Minibinder designs against a Bacillaceae proteinase inhibitor

The target is a proteinase inhibitor from Bacillaceae.

Target sequence: MKSILLGLLTFSIFFMAGCTNGNQGDGPIEDELFRREAFIEVNGNGYELKRGGYRWETRLKSGQTRVEMTDHASPFQMASSMEAIKLEPNQQVKIRIDGDPKIEVYDWNEGGRGNKYELSHIQFVAPANKGEYIFEVFSKWKNGEASYTFVVDVQ

Starting binder sequence: VRRFVFPSGVRVELDGRDATVTLPPSIVIPPDPDAGPALRKRFTFDAADRLVELRIGRRRFRARRQ

Predicted complex (target, then binder):
């Protein structure tokens, strides 16, 4: 039952961009994704990441299952409105996300996800090459997943 | 492939990784100035795993009921 629902929703975000034209009572117990904020720390300074697409599943008291998801711009598209965070080459970047999700970090270009970055103790190493990078922090909790974006300028 | 059609005429196709929502011409999703993040969709399934409601923005489409 639930596995069909979960399987469908795990993959539908990948293809929903651009396909739509064109939008209580039985309240959820513990589940509002808007409370799952993400930050990076660099040189003692915290920077909030911008949340992109997400999928969140909630079991209701009635036994119904509610699934929320967004059509959202890609990390690449989101980056055009974001201020770049200054980094040094090979700088350690610490990630902090509410609820201790499993995390993957990717950079992005116009064609999609580029490199995947290795994580150690929820930190990764900034690129060695100077330039601007768009990062996605992709996070998974028990009940869902979300994408977060930040932009850096390695100087 | 799972297909659903609401009494309103709204259609949903669920095919593995794809969800496609098709609105009939008579249905318009009004802009929501307080919307953010992007256009939110909410699917509600009953205990038998049947799609009973789809909410898009401020519009709600329900399966036929007794």
């Amino acid at each position: 039952m639930k596995s069909i629902l979960l399987g469908l929703l795990t993959f539908s975000i990948f293809f929903m961009a651009g396909c739509t034209n064109g939008n209580q009572g039985d309240g959820p117990i513990e589940d509002e994704l808007f409370r799952r904020e993400a930050f990076i720390e660099v040189n003692g300074n915290g920077y909030e990441l911008k949340r992109g697409g997400y999928r969140w599943e909630t079991r209701l008291k009635s036994g119904q299952t509610r699934v929320e998801m967004t059509d959202h711009a890609s990390p690449f598209q989101m980056a055009s409105s974001m201020e770049a965070i200054k980094l040094e080459p090979n700088q350690q970047v610490k990630i902090r996300i509410d609820g201790d999700p499993k995390i993957e970090v990717y950079d992005w270009n116009e064609g999609g996800r580029g490199n995947k970055y290795e994580l150690s103790h929820i930190q990764f190493v900034a690129p060695a090459n100077k330039g601007e990078y768009i990062f996605e922090v992709f996070s998974k909790w028990k009940n869902g997943e979300a994408s977060y974006t930040f932009v850096v300028d390695v100087q | 492939v799972r297909r659903f059609v609401f009494p309103s005429g709204v259609r949903v196709e669920l095919d593995g990784r794809d969800a496609t929502v098709t609105l009939p011409p008579s249905i318009v999703i009004p802009p929501d100035p307080d919307a953010g993040p992007a256009l939110r969709k909410r699917f509600t399934f009953d205990a038998a795993d049947r799609l009973v409601e789809l909410r898009i923005g401020r519009r709600r489409f329900r399966a036929r009921r007794q």

All structures and outcomes here are computed rather than measured, with each effect judged by comparing predicted interfaces.

Design 1. D18R/L39I changes binder D18, which has no stable target contact, and L39, whose backbone hydrogen-bonds to that of target D71. Predicted affinity is far lower, so the starting sequence remains the working design. The binder can no longer be placed reliably, leaving no contacts to show which replacement is responsible.

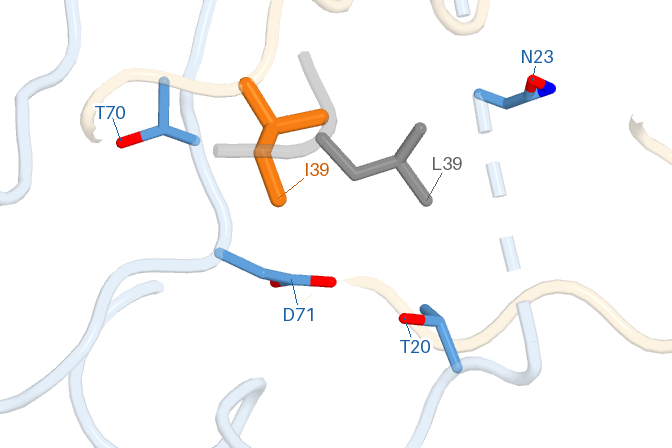
L39I overlaid on the earlier pose, with the old side chain gray, the new one orange and target T20, N23, T70 and D71 blue. Here and below, any dashes link polar atoms that lie close in one sampled model; the discussion ignores those that don't recur across predictions.

Design 2. In F43L/I56V, binder F43 pairs its backbone with target V67 and rests against target M69, while I56 lies outside the interface. The pair is predicted to be tolerated, with no clear gain, and is not kept. L43 retains the backbone bond but loses the packing. In a shifted pose, binder R17 and A19 reach target R55 and M69 respectively, which may compensate.

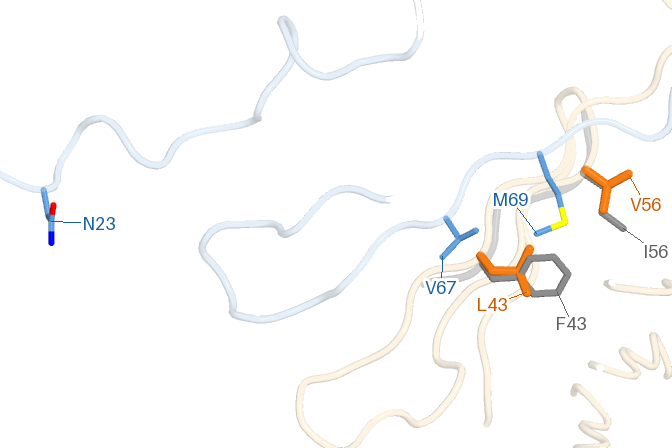
F43L/I56V with target N23, V67 and M69.

Design 3. A19I/P37L/L39I alters two binder residues without lasting contacts, A19 and P37, plus the backbone partner of target D71. The modelled interaction gets stronger, and this becomes the working design. As the pose adjusts, I39 keeps the backbone bond, I19 grazes target R55 and M69, and L37 brushes target D71. Added nonpolar surface and isoleucine's preference for strands may help, though no replacement is isolated. Since I39 is accommodated here, D18R looks the likelier problem in design 1.

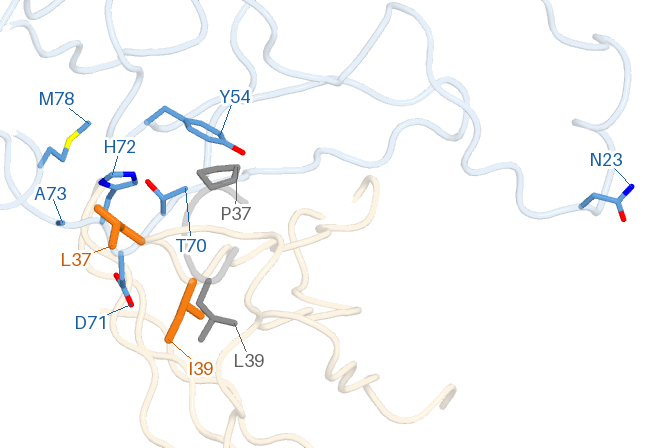
P37L/L39I with target N23, Y54, T70, D71, H72, A73 and M78.

Design 4. A38V/I39A/F43L falls along one binder strand, where A38 lies against target T70 and H72, I39 bonds to target D71, and F43 contacts target V67 and M69. The set is predicted to diminish binding and is dropped. V38 packs against target T70 and D71, A39 loses the backbone bond, and L43 again gives up target M69. Because F43L was tolerated in design 2, disturbed pairing around positions 38 and 39 is the more plausible cause.

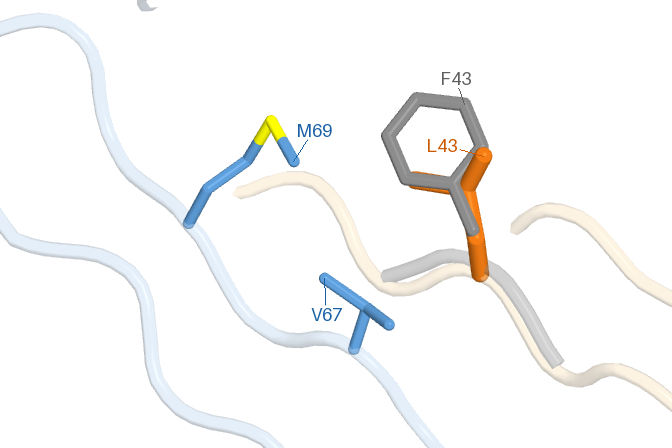
F43L with target V67 and M69, the old binder overlaid on the new pose.

Design 5. R2L/R17Y/T44N replaces binder R2, which has no regular partner; R17, which packs and hydrogen-bonds with target R55 and forms a salt bridge with target E145; and T44, which leans on target Q64. The modelled interaction gets much weaker, and the working design stands. The binder docks differently, with Y17 at target T70 and D71 and neither L2 nor N44 engaged. Losing the arginine's anchoring contacts may contribute.

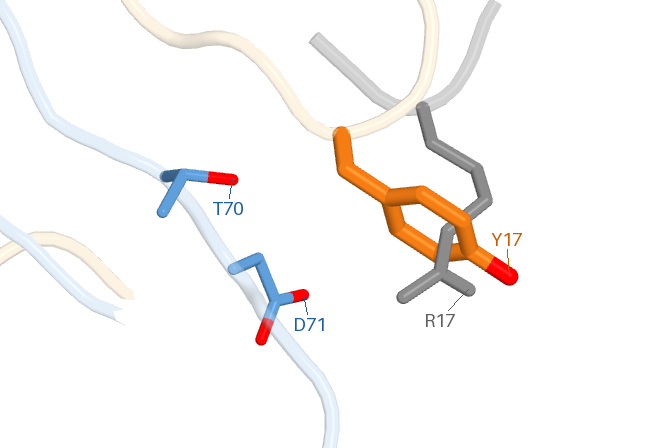
R17Y with target T70 and D71, the old binder overlaid on the new pose.

Design 6. R17K/L37I/R42Y changes that same arginine, L37 at the edge of target D71, and binder R42, which lies across target R66 and E68 and pairs with the latter's charge. Predicted affinity is lower, and nothing is kept. K17 only skims target R55, I37 disengages, and Y42 packs against target L33, R66 and E68. The salt bridges to target E145 and E68 are gone, and aromatic packing apparently does not make up the loss.

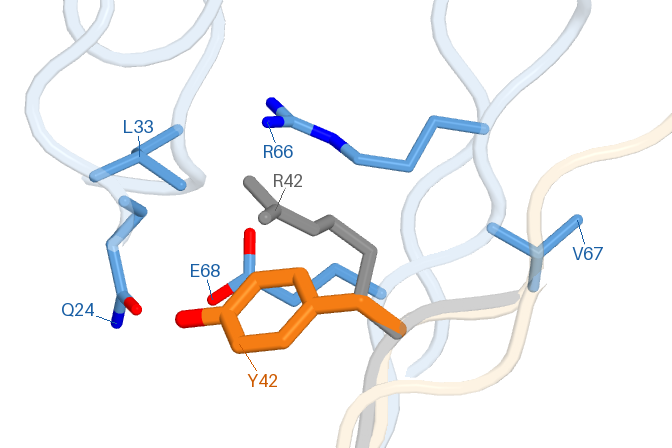
R42Y with target Q24, L33, R66, V67 and E68, in the new pose.

Design 7. I39R/F45L replaces the binder's backbone partners of target D71 and T65. It is predicted to be very damaging and is set aside. Both backbone bonds survive, although the pose shifts and binder R40 loses a hydrogen bond to target Y54. The contacts do not explain so large an effect.

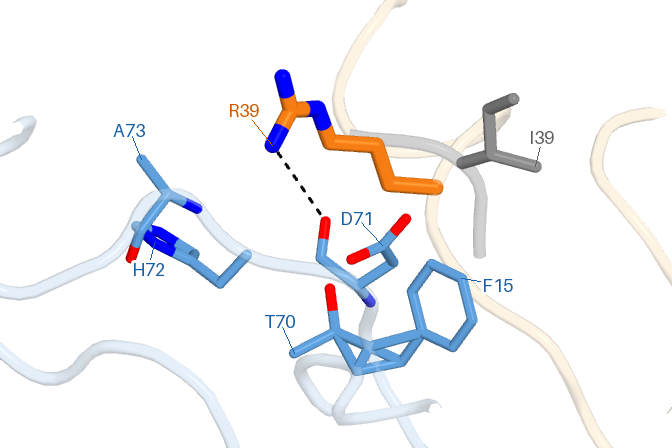
I39R with target F15, T70, D71, H72 and A73, in the new pose.

Design 8. P33S/V52T involves binder P33, a loop residue with no sustained contact, and V52, which just reaches target Q64. Together the replacements are predicted to boost binding, and both enter the working design. Neither new residue engages the target. In the adjusted pose, binder R40 releases target Y54, while binder L37 packs against target A73 and pairs with its backbone. Removing proline may let the loop settle, but its effect cannot be separated from that of V52T.

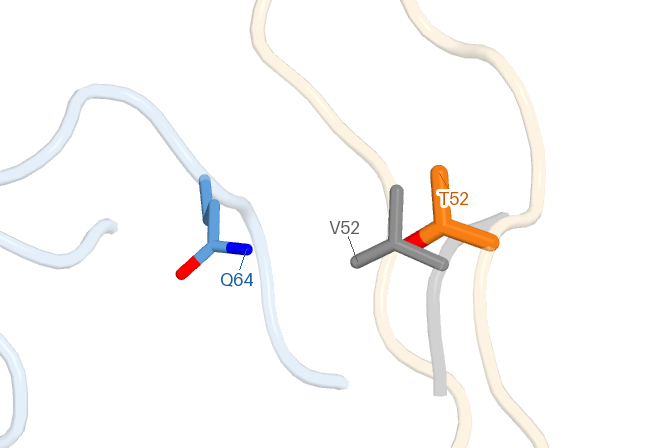
V52T with target Q64.

Design 9. A38G/I39L/D46S affects the binder's packing against target H72, its backbone bond to target D71 and its faint contact with target G63 and Q64, respectively. Predicted affinity is much lower, so the working design is unchanged. The binder takes another pose, with L39 against target R55 and G38 and S46 unengaged. Leucine supported pairing in the starting binder, so the flexible glycine, or the combination, may be what loosens the strand.

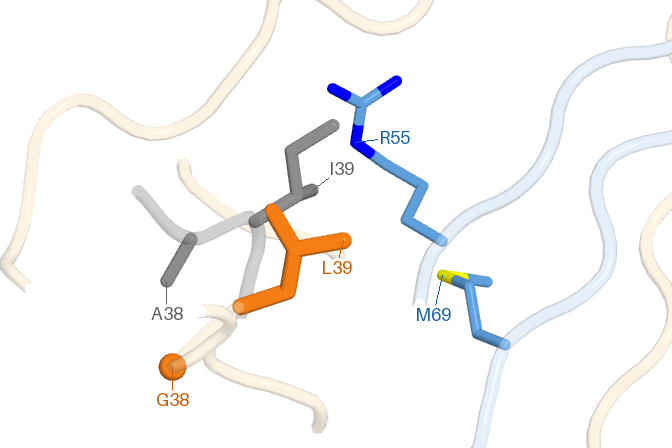
A38G/I39L with target R55 and M69, in the new pose.

Design 10. L37M/I39L/F45I changes the binder residues whose backbones bond to target A73, D71 and T65. The modelled interaction gets far weaker, and the set is discarded. The binder sits differently and all of those bonds disappear, leaving L39 in slight contact with target D71. The replacements are all nonpolar, which suggests that side-chain shape matters as well as hydrophobicity.

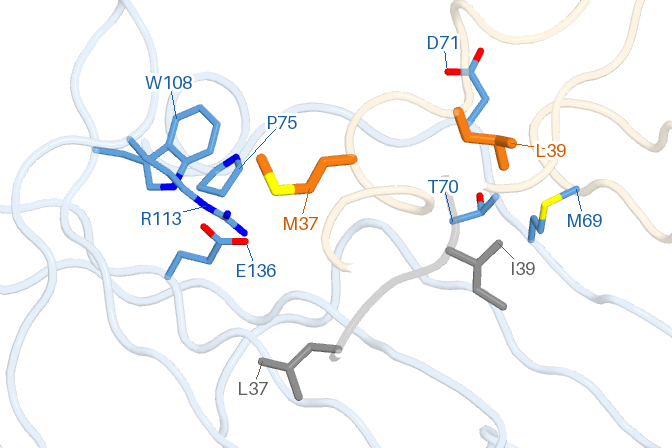
L37M/I39L with target M69, T70, D71, P75, W108, R113 and E136, in the new pose.

Design 11. P25A/L37I/I39D takes in binder P25, which is off the interface, and the backbone partners of target A73 and D71. The combination is predicted to be damaging and is not carried forward. A25 and I37 make no stable contact, D39 only brushes target M69, T70 and D71, and binder A38 and K41 lose packing. Aspartate is a poor strand former and may repel target D71, while isoleucine's branching near the backbone may not suit position 37.

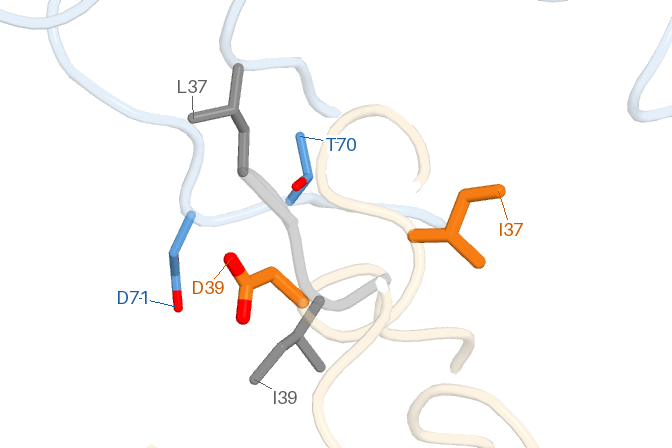
L37I/I39D with target T70 and D71, in the new pose.

Design 12. D49G/I56V changes a loop residue and a strand residue of the binder, neither in regular contact with the target. Predicted affinity is essentially unchanged, and the working design is retained. The pose moves, but both positions stay out of the interface, which probably explains the tolerance.

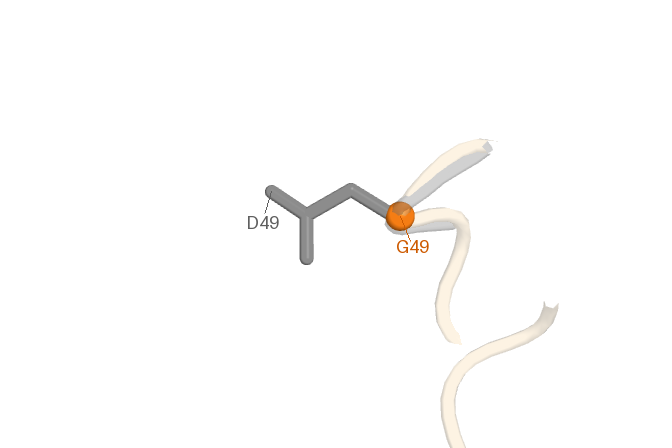
D49G, with no target residue near enough to draw.

Design 13. K41E/F45A reverses a charge and removes a ring. Binder K41 packs and pairs backbones with target M69 and forms a salt bridge with target D71, while F45 pairs with target T65. The change is predicted to diminish binding sharply and is rejected. The binder adopts a different pose in which neither new residue holds the target. Repulsion between E41 and target D71 is a reasonable explanation, though the lost ring may matter too.

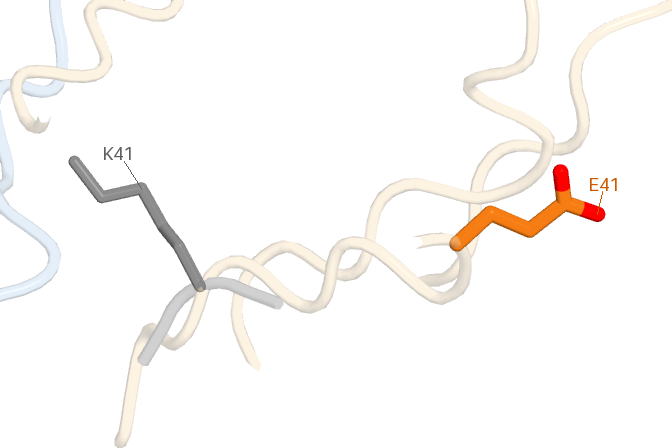
K41E in the new pose, with no target residue near enough to draw.

Design 14. K41R/R42Q/F45M alters the same partners of target M69, D71 and T65, along with binder R42, now salt-bridged to target E30 and E68. The modelled interaction gets much weaker, and none of the replacements is kept. R41 preserves the lysine's contacts and M45 the backbone bond, but Q42 retains only packing against target R66. The missing salt bridges are the most visible candidate cause, in line with design 6.

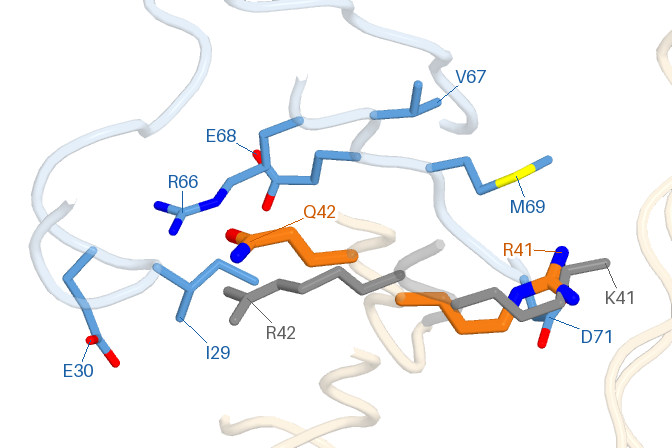
K41R/R42Q with target I29, E30, R66, V67, E68, M69 and D71.

Design 15. I39F/D46G replaces the binder's backbone partner of target D71 and an aspartate lightly touching target G63 and Q64. Predicted affinity is far lower, and the working design stays. The binder docks another way, with neither position in lasting contact. A bulky ring near one end of the strand and a flexible glycine near the other could each upset the pairing.

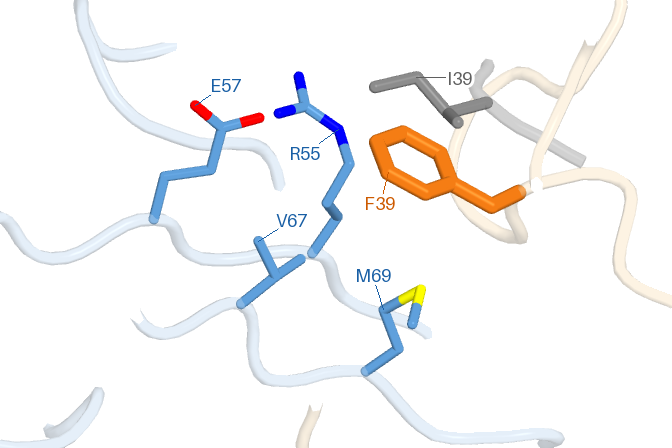
I39F with target R55, E57, V67 and M69, in the new pose.

Design 16. F45T/D46V puts beta-branched residues where binder F45 bonds to target T65 and D46 skims target G63 and Q64. The pair is predicted to be severely damaging and is dropped. No dependable pose emerges, so contacts offer no explanation. Every design that replaces F45 has fared much worse, hinting that the ring matters, although other replacements always accompany it.

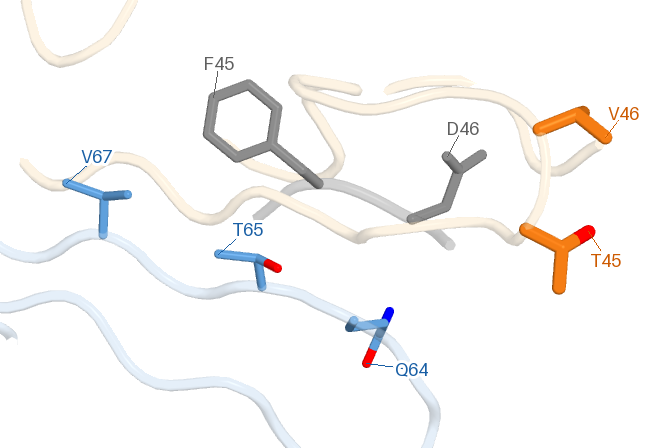
F45T/D46V overlaid on the earlier pose, with target Q64, T65 and V67.

Design 17. F6L/S8A changes the binder's first strand and the loop after it, at positions with no persistent target contact. It is predicted to be advantageous and joins the working design. The pose shifts, yet L6 and A8 also stay clear of the target. Their contacts do not account for the gain, which may come indirectly through the binder's own packing.

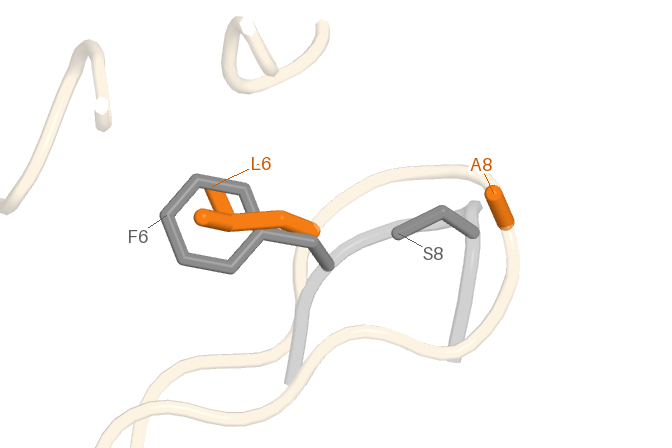
F6L/S8A, with no target residue near enough to draw.

Design 18. S33D/L37I/I39D changes binder S33, which has no target partner; L37, which lies against target H72 and A73 and bonds to the latter's backbone; and I39, paired with target D71. The modelled interaction gets far weaker, and the set is not adopted. D33 stays unengaged, while I37 and D39 keep only glancing contacts. Binder D34 also loses its salt bridge to target K50 and hydrogen bond to target H72. As in design 11, which shares L37I/I39D, this end of the interface seems to peel away.

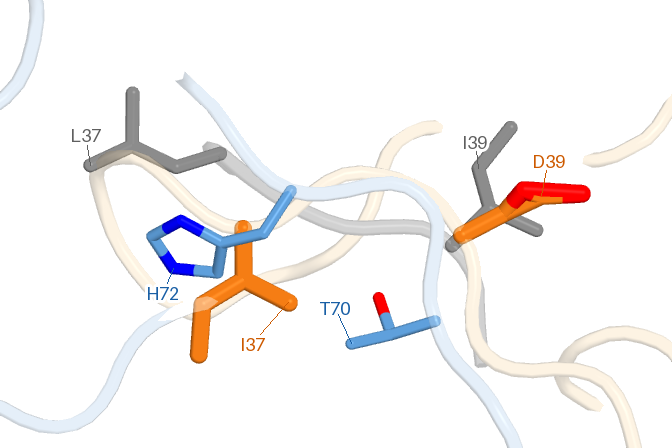
L37I/I39D with target T70 and H72, in the new pose.

The best overall is design 17, which carries F6L/S8A/A19I/P33S/P37L/L39I/V52T. Its interface is modelled with confidence, and its predicted affinity is far higher than that of the starting binder.

Final binder sequence: VRRFVLPAGVRVELDGRDITVTLPPSIVIPPDSDAGLAIRKRFTFDAADRLTELRIGRRRFRARRQ

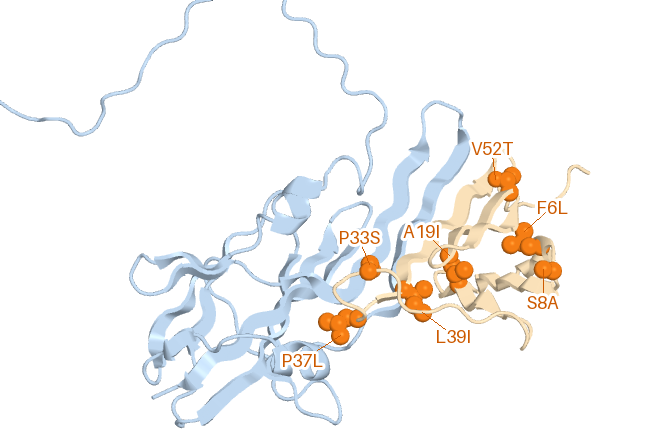
The whole final complex, with the target pale blue, the binder pale orange and side chains that differ from the start as orange spheres.

The predictions favor a binder that lays a strand alongside the target's, with binder residues 37, 39, 41, 43 and 45 pairing backbones with target A73, D71, M69, V67 and T65. The favored side chains are leucine at 37, a small alanine at 38 against target H72, isoleucine at 39, and phenylalanines at 43 and 45 over the nonpolar patch of target V67 and M69, though leucine can be tolerated at 43. Binder I19 adds packing at target M69, and binder T44 at target Q64.

Around that strand, the predictions favor complementary charges: binder R17 for target E145, a basic residue at 41 for target D71, binder R42 for target E68, and binder D34 for target K50. They disfavor losing the positive charges at 41 and 42, replacing R17 or F45, putting glycine in the pairing strand, isoleucine or methionine at 37, and charged, aromatic or very small residues at 39. Modest replacements outside the interface can raise predicted affinity while that strand stays intact. Each of these preferences is inferred from replacements made in combination.